# Residue replacements in a nanobody against Vibrio RaiA

The target was the ribosome-associated translation inhibitor RaiA from Vibrio: MIKINSNSLEVTDAIRAHADKVIGKISEHFHMDSANISYSAEGSQFKAVIEFRSGKLQATGTATDHDLYKALTDSANKVERQLKDQKEKSL

The starting binder was a nanobody, numbered here sequentially: DVQLVESGGGLVQPGGSLRLSCAASGRTGGITSQGWFRQAPGKEREFIGAIGLLSRSTYYAVSEKGRFTISRDNSKNTLYLQMNSLRPEDTAVYYCAAQRYSDDPTSPEAYNYWGQGTLVTVSS

All structures and binding effects were computed, and would need experiments to confirm them.

The first variant was G52F+D103N. The binder's Gly52, in the CDR2 loop, had grazed target Asp20, while Asp103, in CDR3, had rested against target Ala17, His18 and Lys21 and hydrogen-bonded to His18. Following these replacements, the complex showed impaired predicted binding, and the starting design remained the parent. No reliable binding pose emerged. Crowding at position 52 or loss of the charge beside target Lys21 could have been responsible.

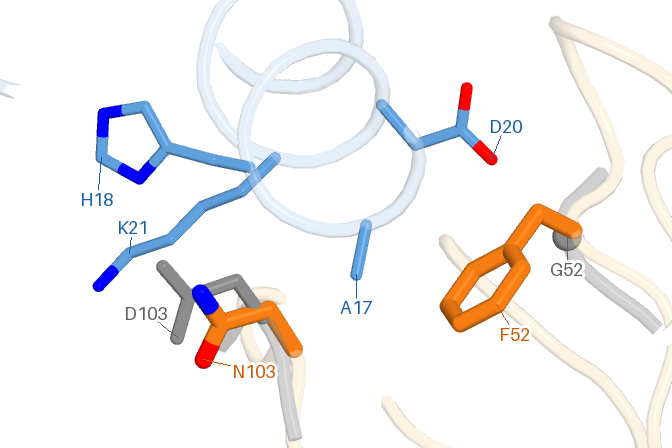
G52F+D103N near target Ala17, His18, Asp20 and Lys21, with old side chains gray, new ones orange and target residues blue. These views use one predicted model apiece and draw its polar contacts as dashes; the text goes by what most predictions agree on, which may be fewer bonds.

In L53Y+Y101K, the binder's Leu53 (CDR2) had only brushed target Asp20, whereas Tyr101 (CDR3) had lain against target Lys25 and Glu28, hydrogen-bonding to the latter. Predicted affinity went down, and the parent was kept. The variant could not be placed with confidence. Lysine might have paired with the glutamate, but perhaps could not replace the ring's packing surface.

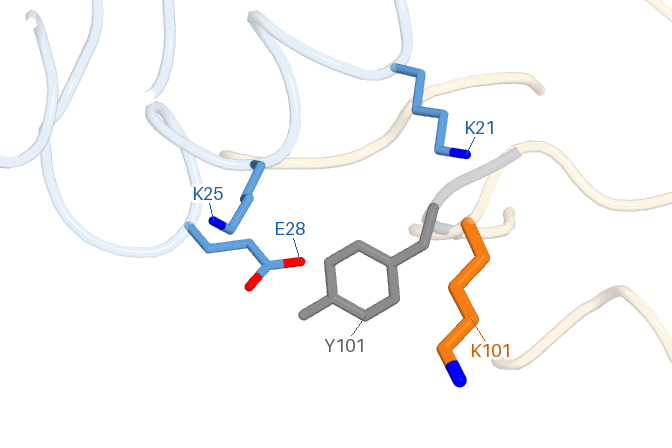
Y101K near target Lys21, Lys25 and Glu28.

G52Y changed only the binder glycine next to target Asp20. It was predicted to bind worse than the parent and was dropped. Its pose was uncertain, but the result suggested that this position had little room for an aromatic ring.

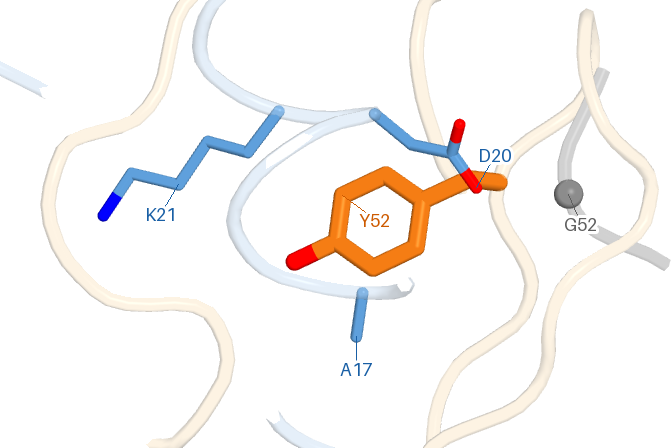
G52Y near target Ala17, Asp20 and Lys21.

L54K+S55M altered neighbors in CDR2. Leu54 had nestled against target Ile2 and Ile23, both residues had made backbone hydrogen bonds to target Asp20, and the Ser55 hydroxyl had bonded to it too. Once these replacements were in the sequence, expected affinity was lower, and neither was kept. No dependable pose was found. A charge beside hydrophobic residues and the loss of a hydroxyl were both plausible costs.

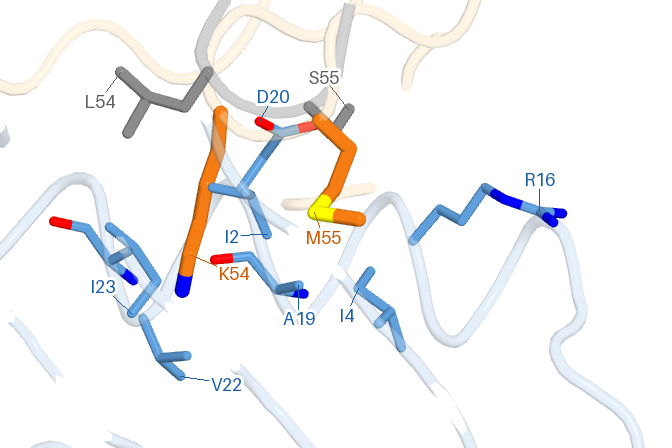
L54K+S55M, laid onto the parent's pose, near target Ile2, Asp20 and Ile23.

G30D replaced a CDR1 glycine that had skimmed target Gly24, Ser27 and Glu28. In modelled binding, the variant was inferior to the parent, which stayed. Its contacts were unresolved, though repulsion from Glu28 or lost backbone freedom may have contributed.

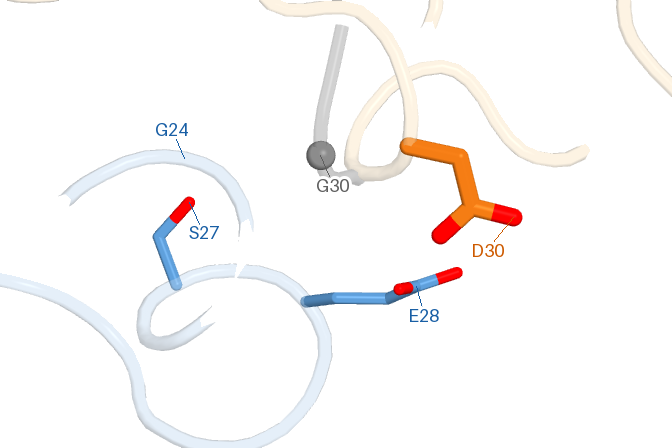
G30D, laid onto the parent's pose, near target Gly24, Ser27 and Glu28.

I31L+S55T changed Ile31 in CDR1, which had no lasting contact with the target, and the binder serine bonded to target Asp20. Following these replacements, predicted binding improved greatly, and the variant became the parent. Thr55 kept the hydrogen bonds and added packing against target Ile2 and Asp20, and the binder's Leu54 also settled against Asp20. Threonine's extra methyl group probably filled space while preserving the hydroxyl. Leu31 made no steady contact, but an indirect contribution could not be excluded.

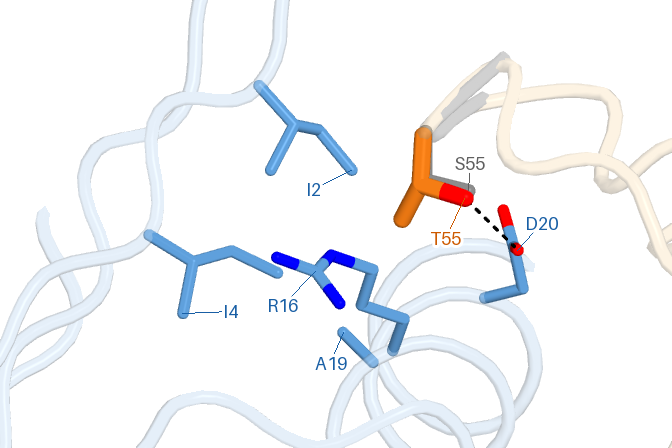
S55T near target Ile2, Arg16 and Asp20.

L53I+Y101F replaced the binder leucine at the edge of target Asp20 and the tyrosine that touched and hydrogen-bonded to target Glu28. Predicted affinity stayed about the same, so the parent was retained. Ile53 still grazed Asp20, Phe101 met Glu28 without the hydrogen bond, and the binder's Leu54 lost its packing against Asp20. Either both replacements mattered little or their effects cancelled.

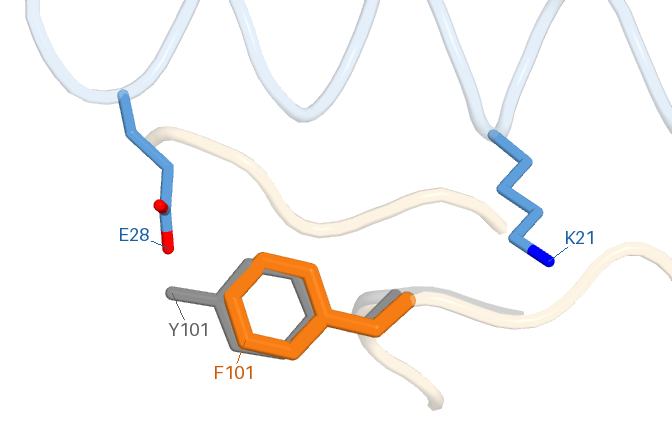
Y101F near target Lys21 and Glu28.

T55D+S57A removed the binder threonine bonded to target Asp20 and a CDR2 serine resting on target Arg16. Against the parent, computed binding was far worse, and the pair was discarded. No trustworthy pose remained. The likeliest cause was a carboxylate facing Asp20 where a hydrogen-bond donor had been, although the alanine's share was unknown.

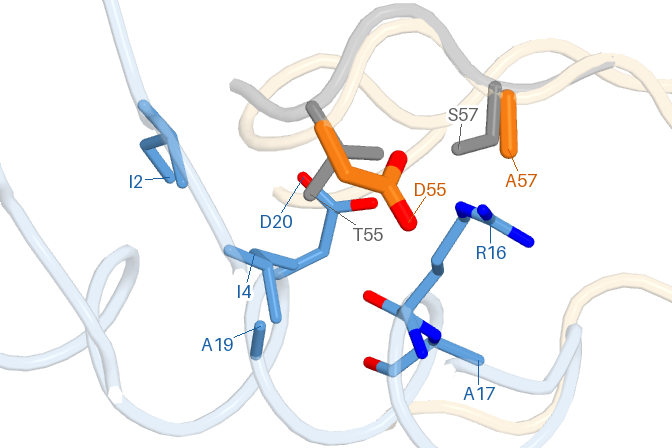
T55D+S57A, laid onto the parent's pose, near target Ile2, Arg16 and Asp20.

In R56W+D103W, the binder's Arg56 (CDR2) had made no persistent contact, while Asp103 had engaged target Ala17, His18 and Lys21. With both tryptophans in place, expected affinity was much lower, and the parent stood. The binding geometry was uncertain. A large ring at 103 may have been a poor substitute for a small acid beside histidine and lysine.

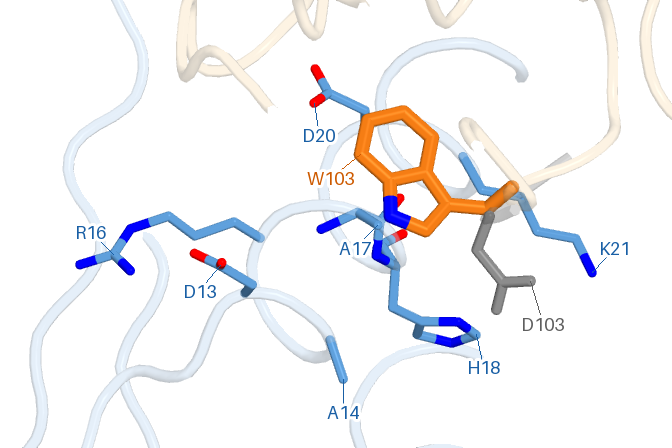
D103W, laid onto the parent's pose, near target Ala17, His18 and Lys21.

G29T+D103F replaced the same binder aspartate along with Gly29 of CDR1, which had lightly touched target Ser27 and Glu28. In predicted binding, the variant was far inferior to the parent and was set aside. It too lacked a credible pose. Asparagine, tryptophan and phenylalanine at 103 had now all accompanied losses, suggesting a need for the carboxylate, though none was tested alone.

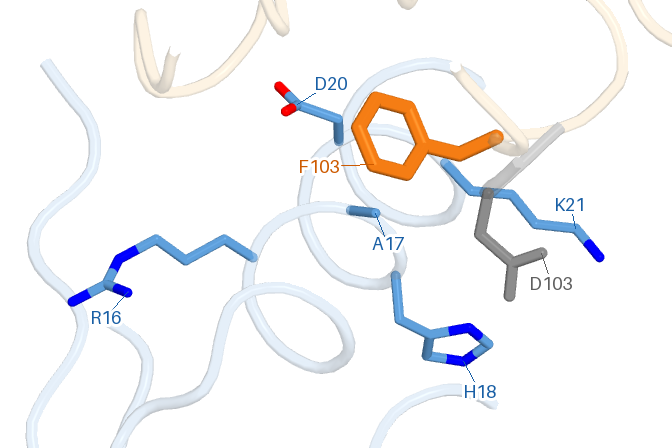
D103F, laid onto the parent's pose, near target Ala17, His18 and Lys21.

L53I on its own changed the binder leucine that brushed target Asp20. Following this replacement, the complex showed improved predicted binding, and the variant became the parent. Ile53 made the same marginal contact, and the binder's Leu54 ceased packing against Asp20, so the contacts did not explain the gain. Comparison with L53I+Y101F implied that the Tyr101 hydroxyl was useful, since removing it had erased this benefit.

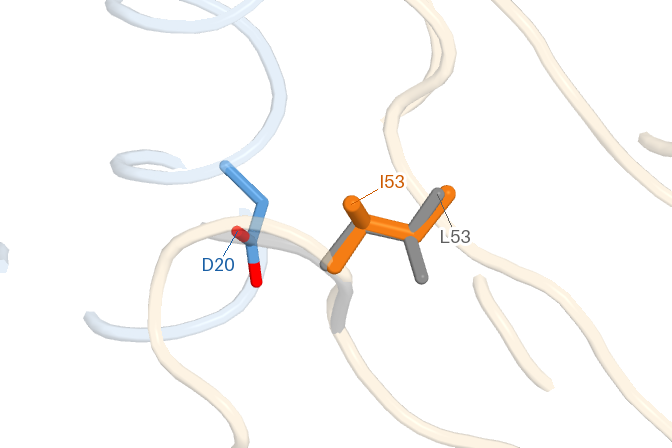
L53I near target Asp20.

T55R+Y59K exchanged the binder's Thr55, which had engaged target Ile2 and Asp20, and Tyr59 (CDR2), which had leaned on target Asp13 and hydrogen-bonded to the backbone of target Ala17. Predicted affinity fell sharply, leaving the parent unchanged. No pose was convincing. Although both new side chains were positive and near acids, they probably could not reproduce the close fit of the old ones.

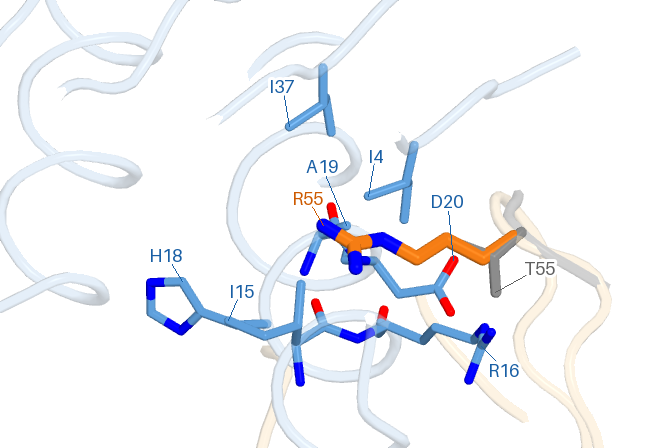
T55R, laid onto the parent's pose, near target Arg16, Ala19 and Asp20.

In G29S+L54Y, the binder's Gly29 had just reached target Glu28, and Leu54 had contacted target Ile2, Ile23 and Met32. The variant was predicted to bind better than the parent and took its place. Tyr54 preserved those contacts and the backbone bond to target Asp20 while extending to target Gly24 and Ser27. Ser29 only grazed target Ser27 and Glu28, and the binder's Thr55 gained packing against target Arg16. Broader coverage of the helix by the ring was the likely reason, although the replacements were not separated.

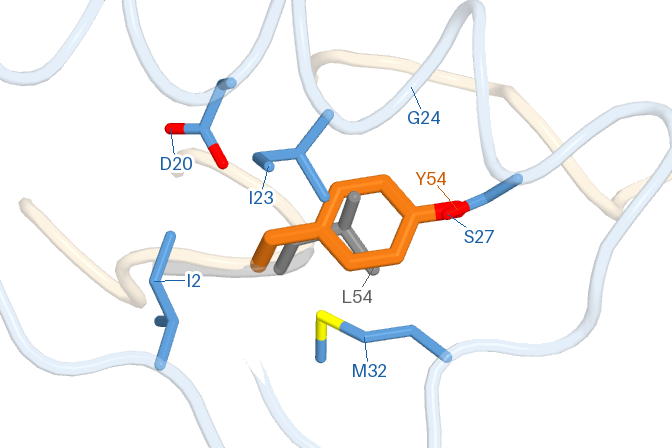
L54Y near target Ile2, Ile23, Gly24, Ser27 and Met32.

G30W replaced the binder glycine lying close to target Gly24, Ser27 and Glu28. Once it was in the sequence, computed affinity was far lower, and it was not carried forward. Trp30 lay against Glu28 and the binder's Tyr101 gained contact with target Lys25, so added contacts were no guide to the outcome. Together with G30D, this suggested that the loop needed glycine's small size or flexibility.

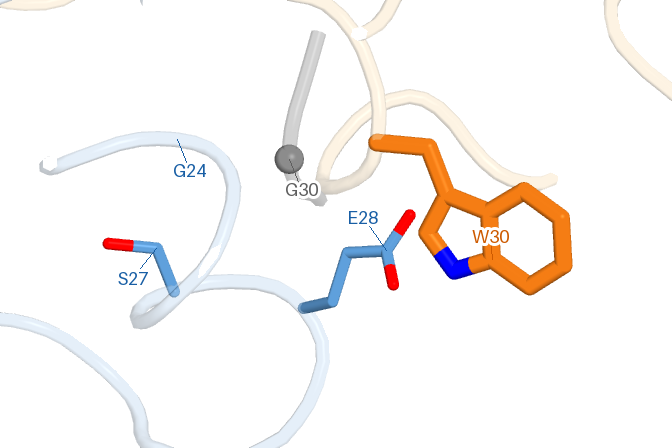
G30W near target Gly24, Ser27 and Glu28.

G30L+T32H changed that glycine again, together with Thr32 of CDR1, which had sat against target Asp20 and Lys21. In modelled binding, the variant was greatly inferior, and the parent was kept. Its placement was unreliable. The loss fitted a preference for glycine at 30, and histidine may also have crowded the target helix.

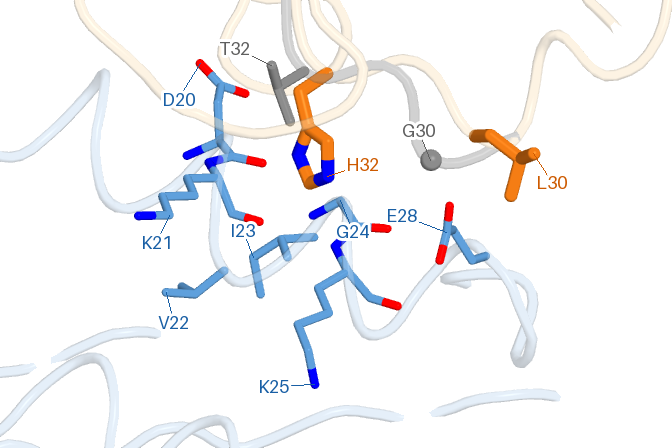
G30L+T32H, laid onto the parent's pose, near target Asp20, Lys21, Gly24 and Glu28.

S29M+G52P altered two binder residues with only glancing contacts, Ser29 with target Ser27 and Glu28, and Gly52 with target Asp20. Following these replacements, predicted binding was severely impaired, and the parent stayed. No clear pose emerged. Proline may have distorted CDR2, and like the aromatic residues tried there it took more room than glycine, but methionine's part was unknown.

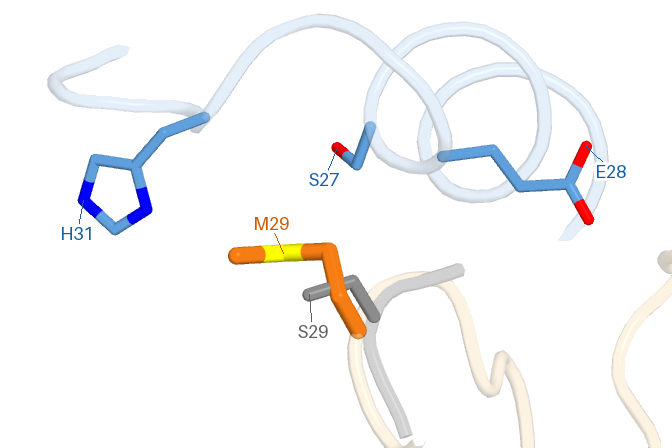
S29M, laid onto the parent's pose, near target Ser27, Glu28 and His31.

The best design carried G29S+I31L+L53I+L54Y+S55T, had a confidently modelled interface, and was predicted to bind far better than the start: DVQLVESGGGLVQPGGSLRLSCAASGRTSGLTSQGWFRQAPGKEREFIGAIGIYTRSTYYAVSEKGRFTISRDNSKNTLYLQMNSLRPEDTAVYYCAAQRYSDDPTSPEAYNYWGQGTLVTVSS

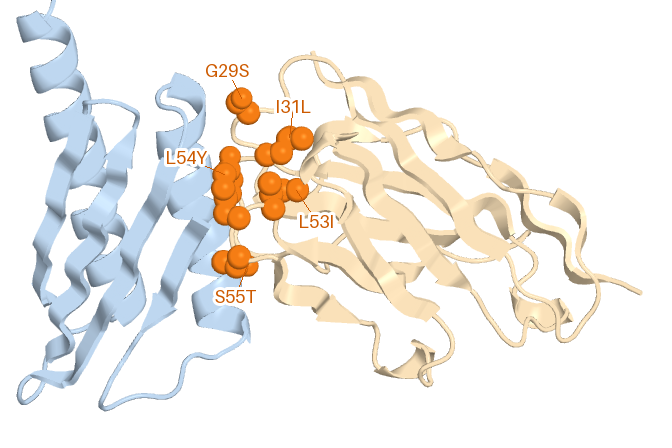
The final complex, with the target pale blue, the binder pale orange and side chains that differ from the start as orange spheres.

The predictions favored a binder anchored on the target helix around Asp20. In CDR2, this meant backbone hydrogen bonds to that aspartate from positions 54 and 55, a compact hydroxyl-bearing threonine at 55, and a broad uncharged side chain such as tyrosine at 54 covering target Ile2, Ile23 and Met32. Isoleucine was preferred to leucine at 53. In CDR3, the favored designs kept Asp103 beside target His18 and Lys21, while target Glu28 received a hydrogen bond from Tyr101 and a salt bridge from Arg100, which was never varied. The binder's Thr32, Ser57, Tyr59 and Pro105 completed the interface. The predictions argued against replacing the binder's glycines at 30 and 52 and, on the weaker evidence of paired replacements, against charges at 54 or 55, lysine in place of the interface tyrosines, and loss of the acid at 103.